# Substitutions in a minibinder against a Lin0512 family protein

The target is a Lin0512 family protein from Bacillota.

Target sequence: MEAVLIKRFIVEFGYGVDLHGQDVNKAAQKAVKDAISHSCLCGLTEILGVDLNEIVVEATVAVSRPEEIEEEGIKAVLPIGEKYVKAIKGGMRVAGIKEPEFGDKDDTIEVAVACITVNIK

Starting minibinder: SNTDIARVTFSDGTVDEFKVKKGEWNIYHNIDPKTRSARVLLRNKDTDEAVRYEKPLKPGVKILSVEILPD

A model of the two together, with the target as the first chain:
């Protein structure tokens, strides 16, 4: 009885890089921030008059270790809406330059990818 | 038939079912921390359609599973 179709409004992609750590959460959060920077999500309420209760946000993040993703951290980057998060295996790990003075333990760079889909009820 | 069944199972033993188009669906679910409503979002991988389900829950009730089953 409570199941209804909803309509896709915006799809945005982004990427994020973590140069000095193995924390997939930092890379993923940057990727989400990058993706939402391509559209003015706050404009849905202030310019288009869409009610906050009508906005549904899907966030998919692709990282090397999706099991380590903390969903609440991803939701915290999203400014508005009813939020859903999924972590999948993906993105890239690339060789970097190890900097012992910054505490680097690994010479790899984590590159996360994010896909943000904004739906209207 | 051209439909599948979405089945939501709760920790109090209740089950809700509704028809969706046949296909493969990405499944998301959570609980709204303010209202304690169960929320389910289904995204069809083939058609890109999305279906949203919501149900107010009694205190302590959790979503156990969301499944797509043949009709």
């Amino acid at each position: 009885m409570e199941a209804v179709l909803i309509k896709r409004f915006i799809v945005e992609f982004g990427y994020g890089v973590d140069l000095h750590g193995q924390d997939v959460n930092k890379a993923a959060q940057k990727a989400v921030k990058d993706a939402i920077s391509h559209s003015c999500l706050c404009g849905l309420t202030e310019i288009l008059g869409v009610d906050l209760n009508e906005i549904v946000v899907e966030a998919t993040v692709a990282v090397s270790r999706p099991e380590e993703i903390e969903e609440e951290g991803i939701k915290a980057v999203l400014p508005i809406g009813e939020k859903y998060v999924k972590a999948i295996k993906g993105g890239m790990r690339v060789a970097g330059i190890k900097e012992p003075e910054f505490g680097d333990k690994d010479d790899t760079i984590e590159v996360a990818v994010a896909c943000i889909t904004v739906n209207i009820k | 038939s051209n439909t599948d069944i979405a089945r939501v199972t709760f920790s109090d033993g209740t089950v809700d079912e509704f028809k969706v188009k046949k296909g493969e669906w990405n499944i998301y679910h959570n609980i709204d921390p303010k209202t304690r409503s169960a929320r389910v979002l289904l995204r069809n991988k083939d058609t890109d359609e999305a279906v949203r389900y919501e149900k107010p829950l009694k205190p302590g009730v959790k979503i156990l599973s969301v499944e797509i089953l043949p009709d």

All structures and binding outcomes here are computed predictions, not measurements.

## Strands 4 and 5 of the binder

The first design combines A50H and R52W in binder strand 5. Ala50 rests on target Ile6 and pairs with its backbone, while Arg52 pairs with the backbone of target Val4, contacts Ile6 and Lys121, and forms a salt bridge with Glu82. The pair is predicted to impair binding severely. No reliable complex emerges, perhaps because bulky rings crowd the paired strands, though neither substitution can be blamed individually.

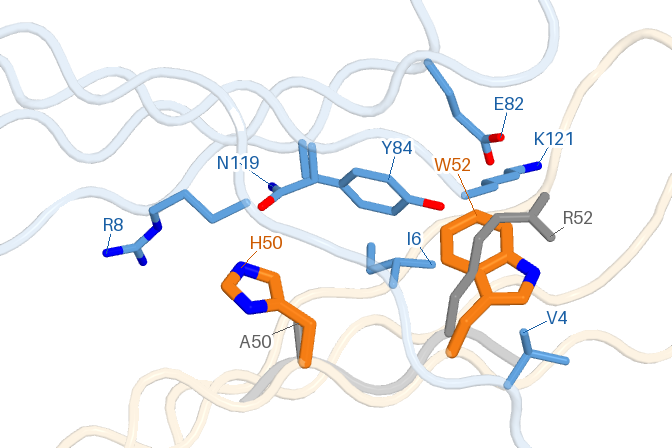
A50H and R52W near target Val4, Ile6 and Glu82, with old side chains in gray, new ones in orange and target residues in blue. Throughout, dashed lines are the polar contacts of just the one model drawn; the discussion ignores those that don't recur across predictions.

R43L, in strand 4, replaces an arginine that forms a salt bridge with target Glu58 and a hydrogen bond with Asn119. Predicted binding goes down sharply, and the binder has no dependable placement. Leucine can make neither polar interaction, which suggests that Arg43 anchors the interface.

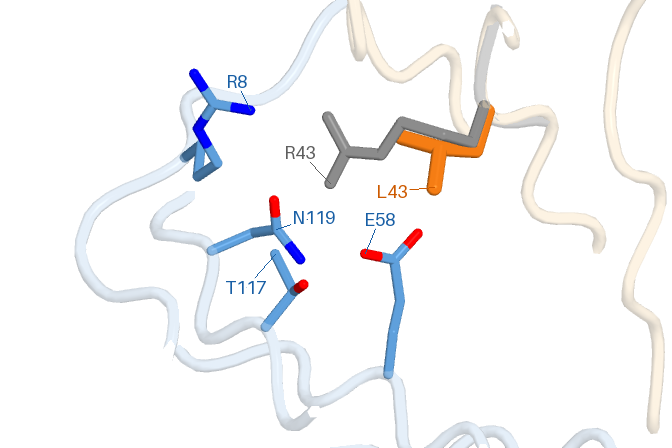
R43L laid onto the earlier design's pose, near target Glu58 and Asn119.

R52L changes only the arginine that meets target Val4, Ile6, Glu82 and Lys121. According to the structural model, it decreases binding. Leu52 keeps the backbone pairing and still touches Ile6 and Lys121, but gives up Glu82. The lost salt bridge is a plausible cause, which new contacts elsewhere with target Met1 and Glu2 do not offset. The starting design remains the running best.

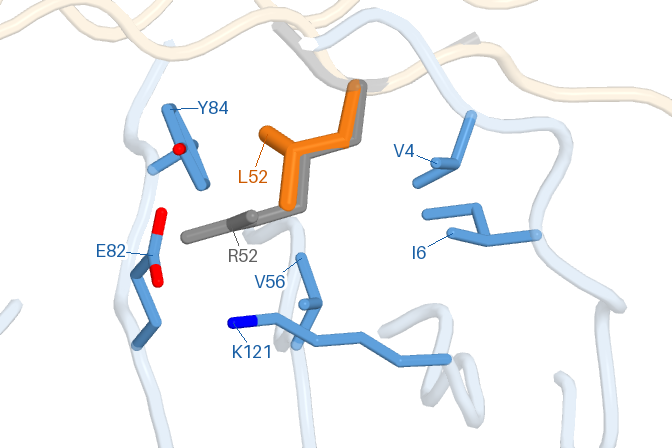
R52L near target Val4, Ile6, Glu82 and Lys121.

## The loop before strand 5 and the strand's far end

D48Y replaces a binder loop aspartate that forms a salt bridge with target Arg8. This variant is predicted to bind about equally well. Tyr48 lies against Arg8, and light additions appear elsewhere at target Met1 and Leu5. An aromatic ring against the arginine may compensate for the missing charge pair, but the substitution is not kept.

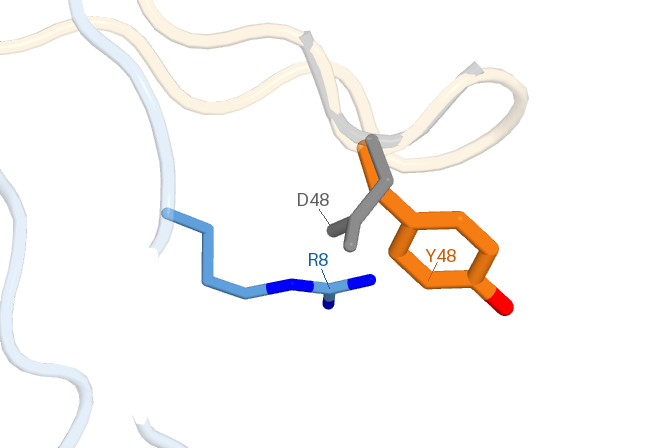
D48Y beside target Arg8.

D48Q exchanges the same salt-bridging aspartate for a longer, neutral amide. It does not move predicted binding and is also set aside. Gln48 rests against target Arg8 and hydrogen-bonds to it, so a negative charge seems dispensable when another interaction takes its place.

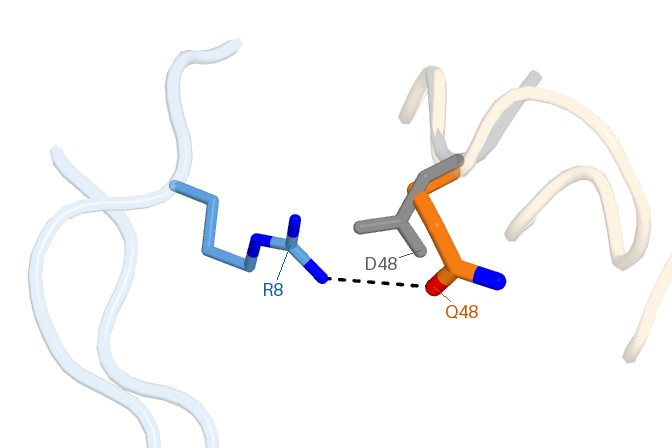
D48Q beside target Arg8.

E54R reverses the charge of binder Glu54, a strand 5 residue that only grazes target Glu2. Predicted binding goes up, and this design becomes the running best. Arg54 pairs with the backbone of target Glu2, hydrogen-bonds to the backbone of Asn53 and forms a salt bridge with Glu82. A long, positive side chain probably suits this acidic patch better than a carboxylate, and the added backbone pairing extends the sheet shared by the two proteins.

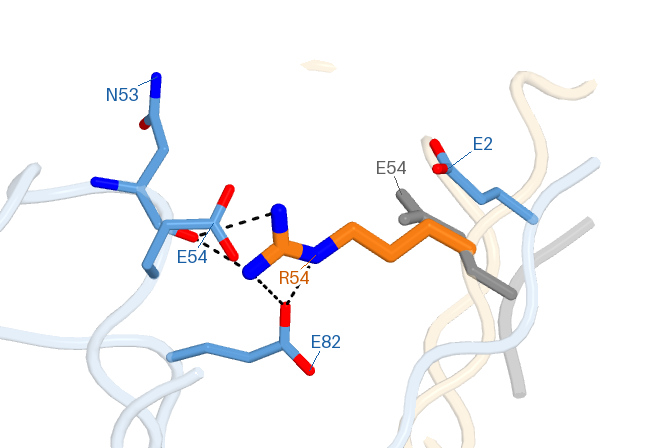
E54R among target Glu2, Asn53, Glu54 and Glu82.

D48N, made on the new running best, replaces the aspartate paired with target Arg8 by a neutral amide of similar size. According to the structural model, binding decreases. Asn48 hardly reaches Arg8, and binder Arg54 loses its bond to the backbone of target Asn53. Asparagine may lack both the charge of aspartate and the reach of glutamine or tyrosine, although those two were tested before E54R was present.

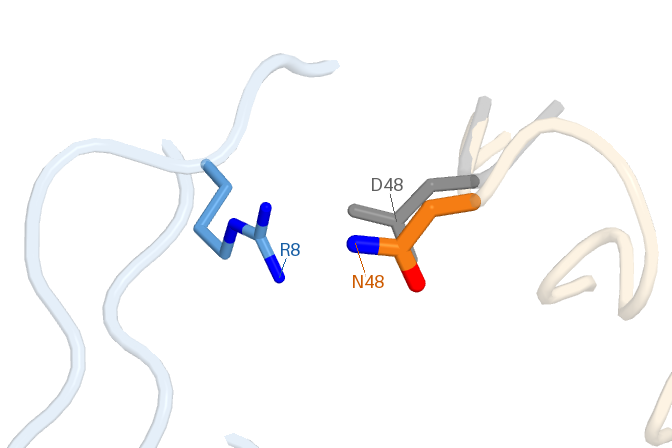
D48N beside target Arg8.

## The face opposite target Glu82 to Tyr84, and the interface edges

The next design combines N30Q and L64K. Binder Asn30, in strand 3, hydrogen-bonds to the backbone of target Lys83, whereas Leu64, in strand 6, has no persistent contact with the target. This variant probably binds better, by prediction, and both substitutions enter the running best. Gln30 keeps the Lys83 bond and rests on Tyr84, as Asn30 did in the starting design, and binder Arg39 regains its salt bridge with target Glu82. Lys64 stays clear of the target. The longer amide may fit this face better, but its effect cannot be separated from that of L64K.

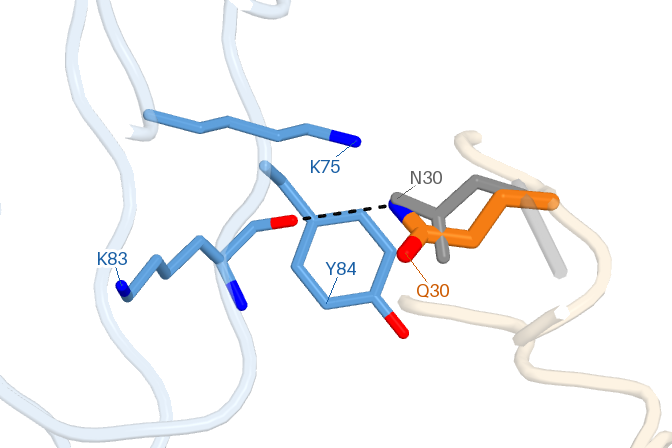
N30Q near target Lys75, Lys83 and Tyr84.

R39Y, in strand 4, replaces the arginine that lies against target Glu82 and forms that salt bridge. It makes no real difference to modelled binding and is not carried forward. Tyr39 still touches Glu82, and the backbone of binder Val40 gains a hydrogen bond to target Tyr84, while contacts with target Lys86 and Met1 disappear. These changes may roughly cancel, and the charge at position 39 appears optional.

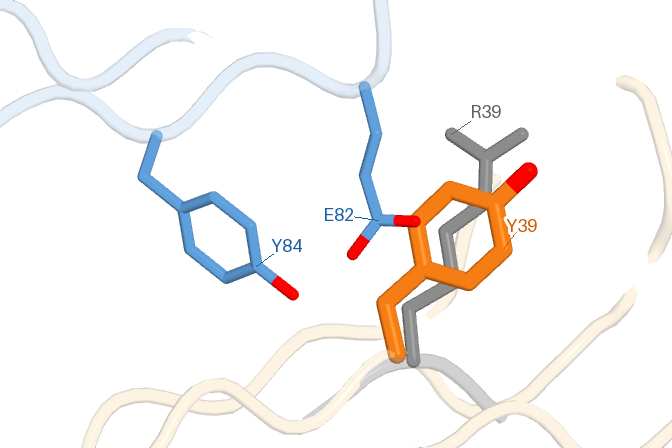
R39Y near target Glu82 and Tyr84.

R39K and Y53H together alter the binder arginine at target Glu82 and a strand 5 tyrosine that rests on target Met1. Predicted binding falls steeply, with no trustworthy arrangement of the two chains. Since position 39 tolerates tyrosine, the smaller, more polar His53 is a reasonable suspect. Lysine is not tested alone, however, and may also contribute.

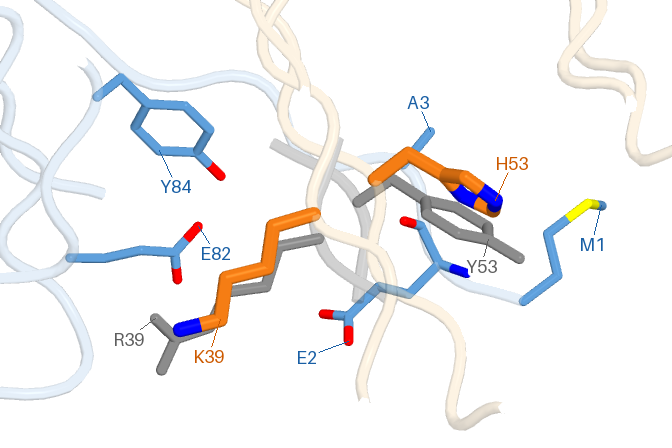
R39K and Y53H near target Met1, Ala3 and Glu82.

D16S is paired with D48Y. Binder Asp16, in strand 2, touches target Met1, and Asp48 forms the salt bridge with Arg8. According to the structural model, the pair greatly decreases binding and leaves the binder's position uncertain. D48Y alone is neutral in the starting design, so the cause could be D16S, the combination, or the substitutions adopted since. The contacts do not distinguish among these.

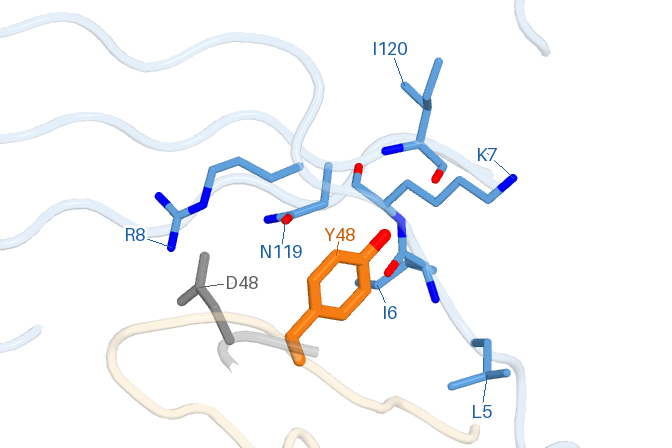
D48Y laid onto the earlier design's pose, near target Ile6, Lys7 and Arg8.

Q30T shortens the binder glutamine that bonds to the backbone of target Lys83 and lies against Tyr84. The variant is expected to bind worse than the running best. Thr30 loses both interactions and hydrogen-bonds to target Lys75 instead. Asparagine and glutamine each reach the Lys83 backbone, which the short, branched threonine apparently cannot do.

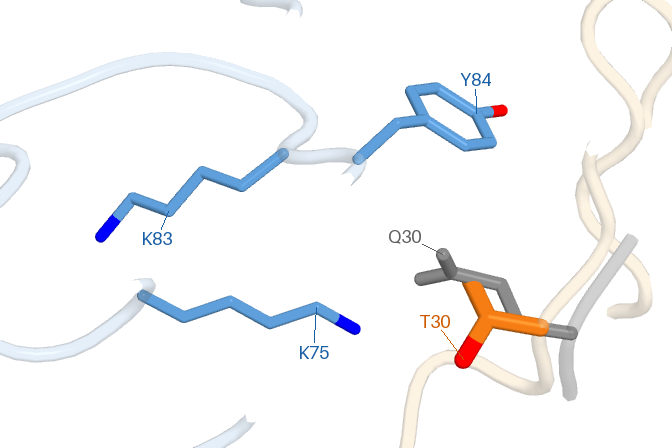
Q30T near target Lys75, Lys83 and Tyr84.

## In and around strand 4

L41I changes the shape of a binder leucine that sits against target Val56, Glu58 and Tyr84. It impairs predicted binding severely. Ile41 still touches Val56 and Tyr84 but no longer meets Glu58. The two residues are isomers, so branching closer to the backbone probably spoils a close fit, although the contact change is modest for so large an effect.

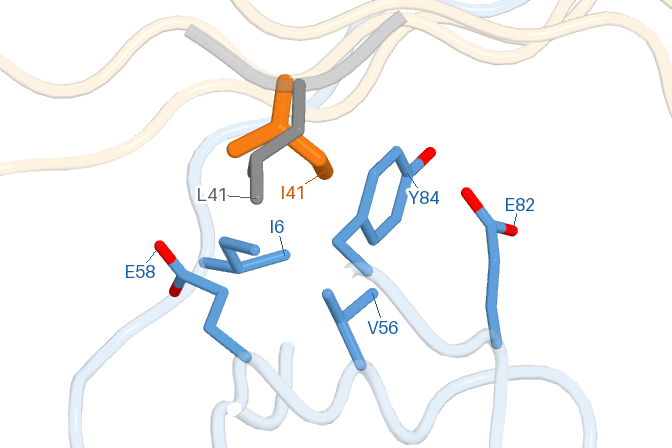
L41I near target Val56, Glu58 and Tyr84.

N44H replaces a strand 4 asparagine that has no lasting contact with the target. Predicted binding rises greatly, and this design becomes the running best. His44 also makes no steady contact, but binder Asp48 now pairs with the backbone of target Arg8 and lies against that residue. The effect is therefore likely to be indirect, with histidine perhaps holding the nearby loop in a shape that lengthens the strand pairing.

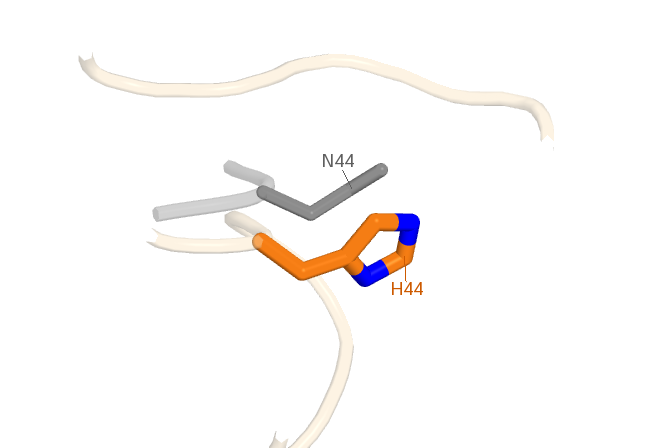
N44H, with no target residue close enough to be drawn.

R43Y and R52L replace two binder arginines at once. Arg43 engages target Glu58 and Asn119. Arg52 by now forms salt bridges with target Glu2 and Glu54, pairs with the backbone of Val4, and lies over Val4, Ile6 and Val56. According to the structural model, binding decreases drastically, and no credible complex forms. The shares of the two substitutions are unknown, but the result agrees with the earlier losses on removing either arginine.

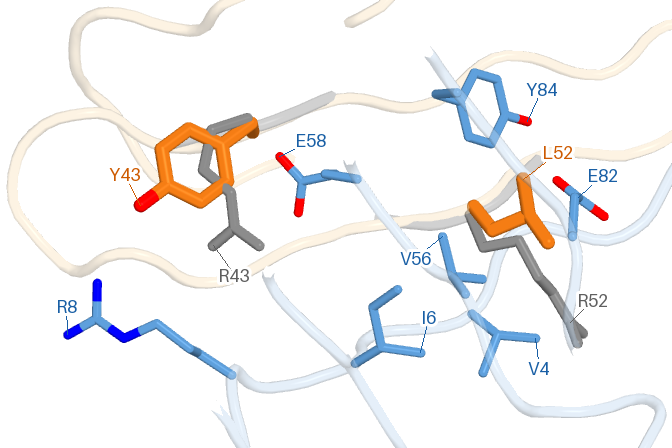
R43Y and R52L laid onto the earlier design's pose, near target Val4, Ile6, Val56 and Glu58.

L41A cuts the binder leucine that meets target Val56, Glu58 and Tyr84 back to a methyl group. This variant is predicted to bind far worse, with no well-defined placement on the target. Alanine presumably leaves a gap in the interface. Taken with L41I, this suggests that the site depends on both the size and the shape of leucine.

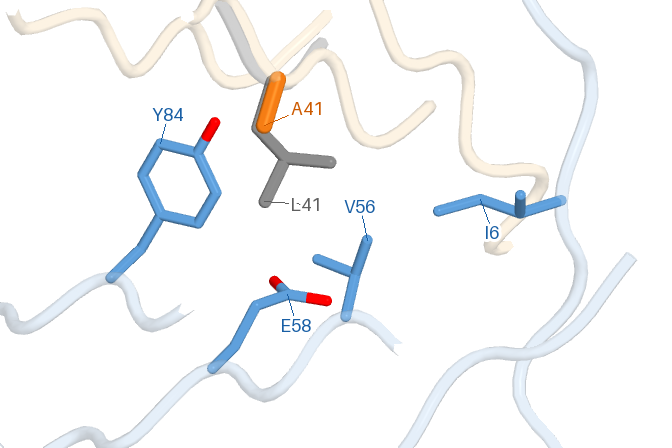
L41A laid onto the earlier design's pose, near target Val56, Glu58 and Tyr84.

## What the target wants from a binder

The best design overall carries E54R, N30Q, L64K and N44H. It is predicted to bind far better than the starting design, and its interface is modelled with confidence.

Final minibinder: SNTDIARVTFSDGTVDEFKVKKGEWNIYHQIDPKTRSARVLLRHKDTDEAVRYRKPLKPGVKIKSVEILPD

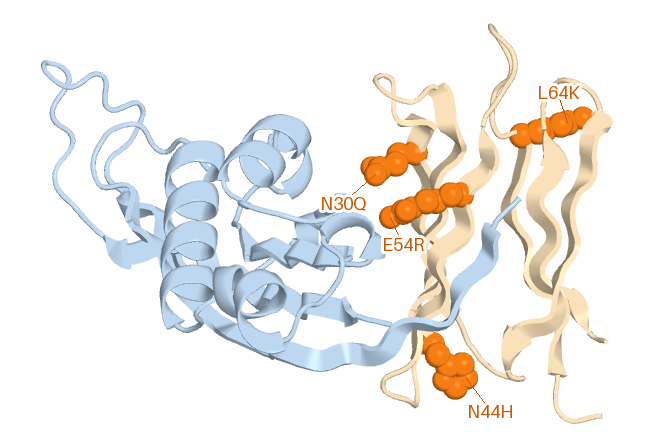
The final complex, with the target in pale blue, the binder in pale orange and side chains that differ from the start as orange spheres.

The predictions favor a binder that extends the target's sheet, with the backbones of binder residues 48, 50, 52 and 54 paired to target Arg8, Ile6, Val4 and Glu2, respectively. Histidine at binder position 44 seems to support this pairing indirectly. Arginines suit the surrounding acidic surface: binder Arg43 meets target Glu58 and Asn119, Arg52 meets target Glu2 and Glu54, and Arg54 meets target Glu82.

The models also favor leucine at binder position 41, against target Val56 and Tyr84, and an amide at position 30 that reaches the backbone of target Lys83. Position 39 accepts arginine or tyrosine. Position 48 accepts aspartate and, at least in the starting design, glutamine or tyrosine, all of which stay in contact with target Arg8.

The predictions argue against replacing binder Arg43 or Arg52 with leucine, shrinking or reshaping Leu41, and placing threonine at 30 or asparagine at 48. Bulky rings at 50 and 52 also warrant caution, as do changes to Asp16 and Tyr53 beside target Met1, though that evidence comes only from paired substitutions.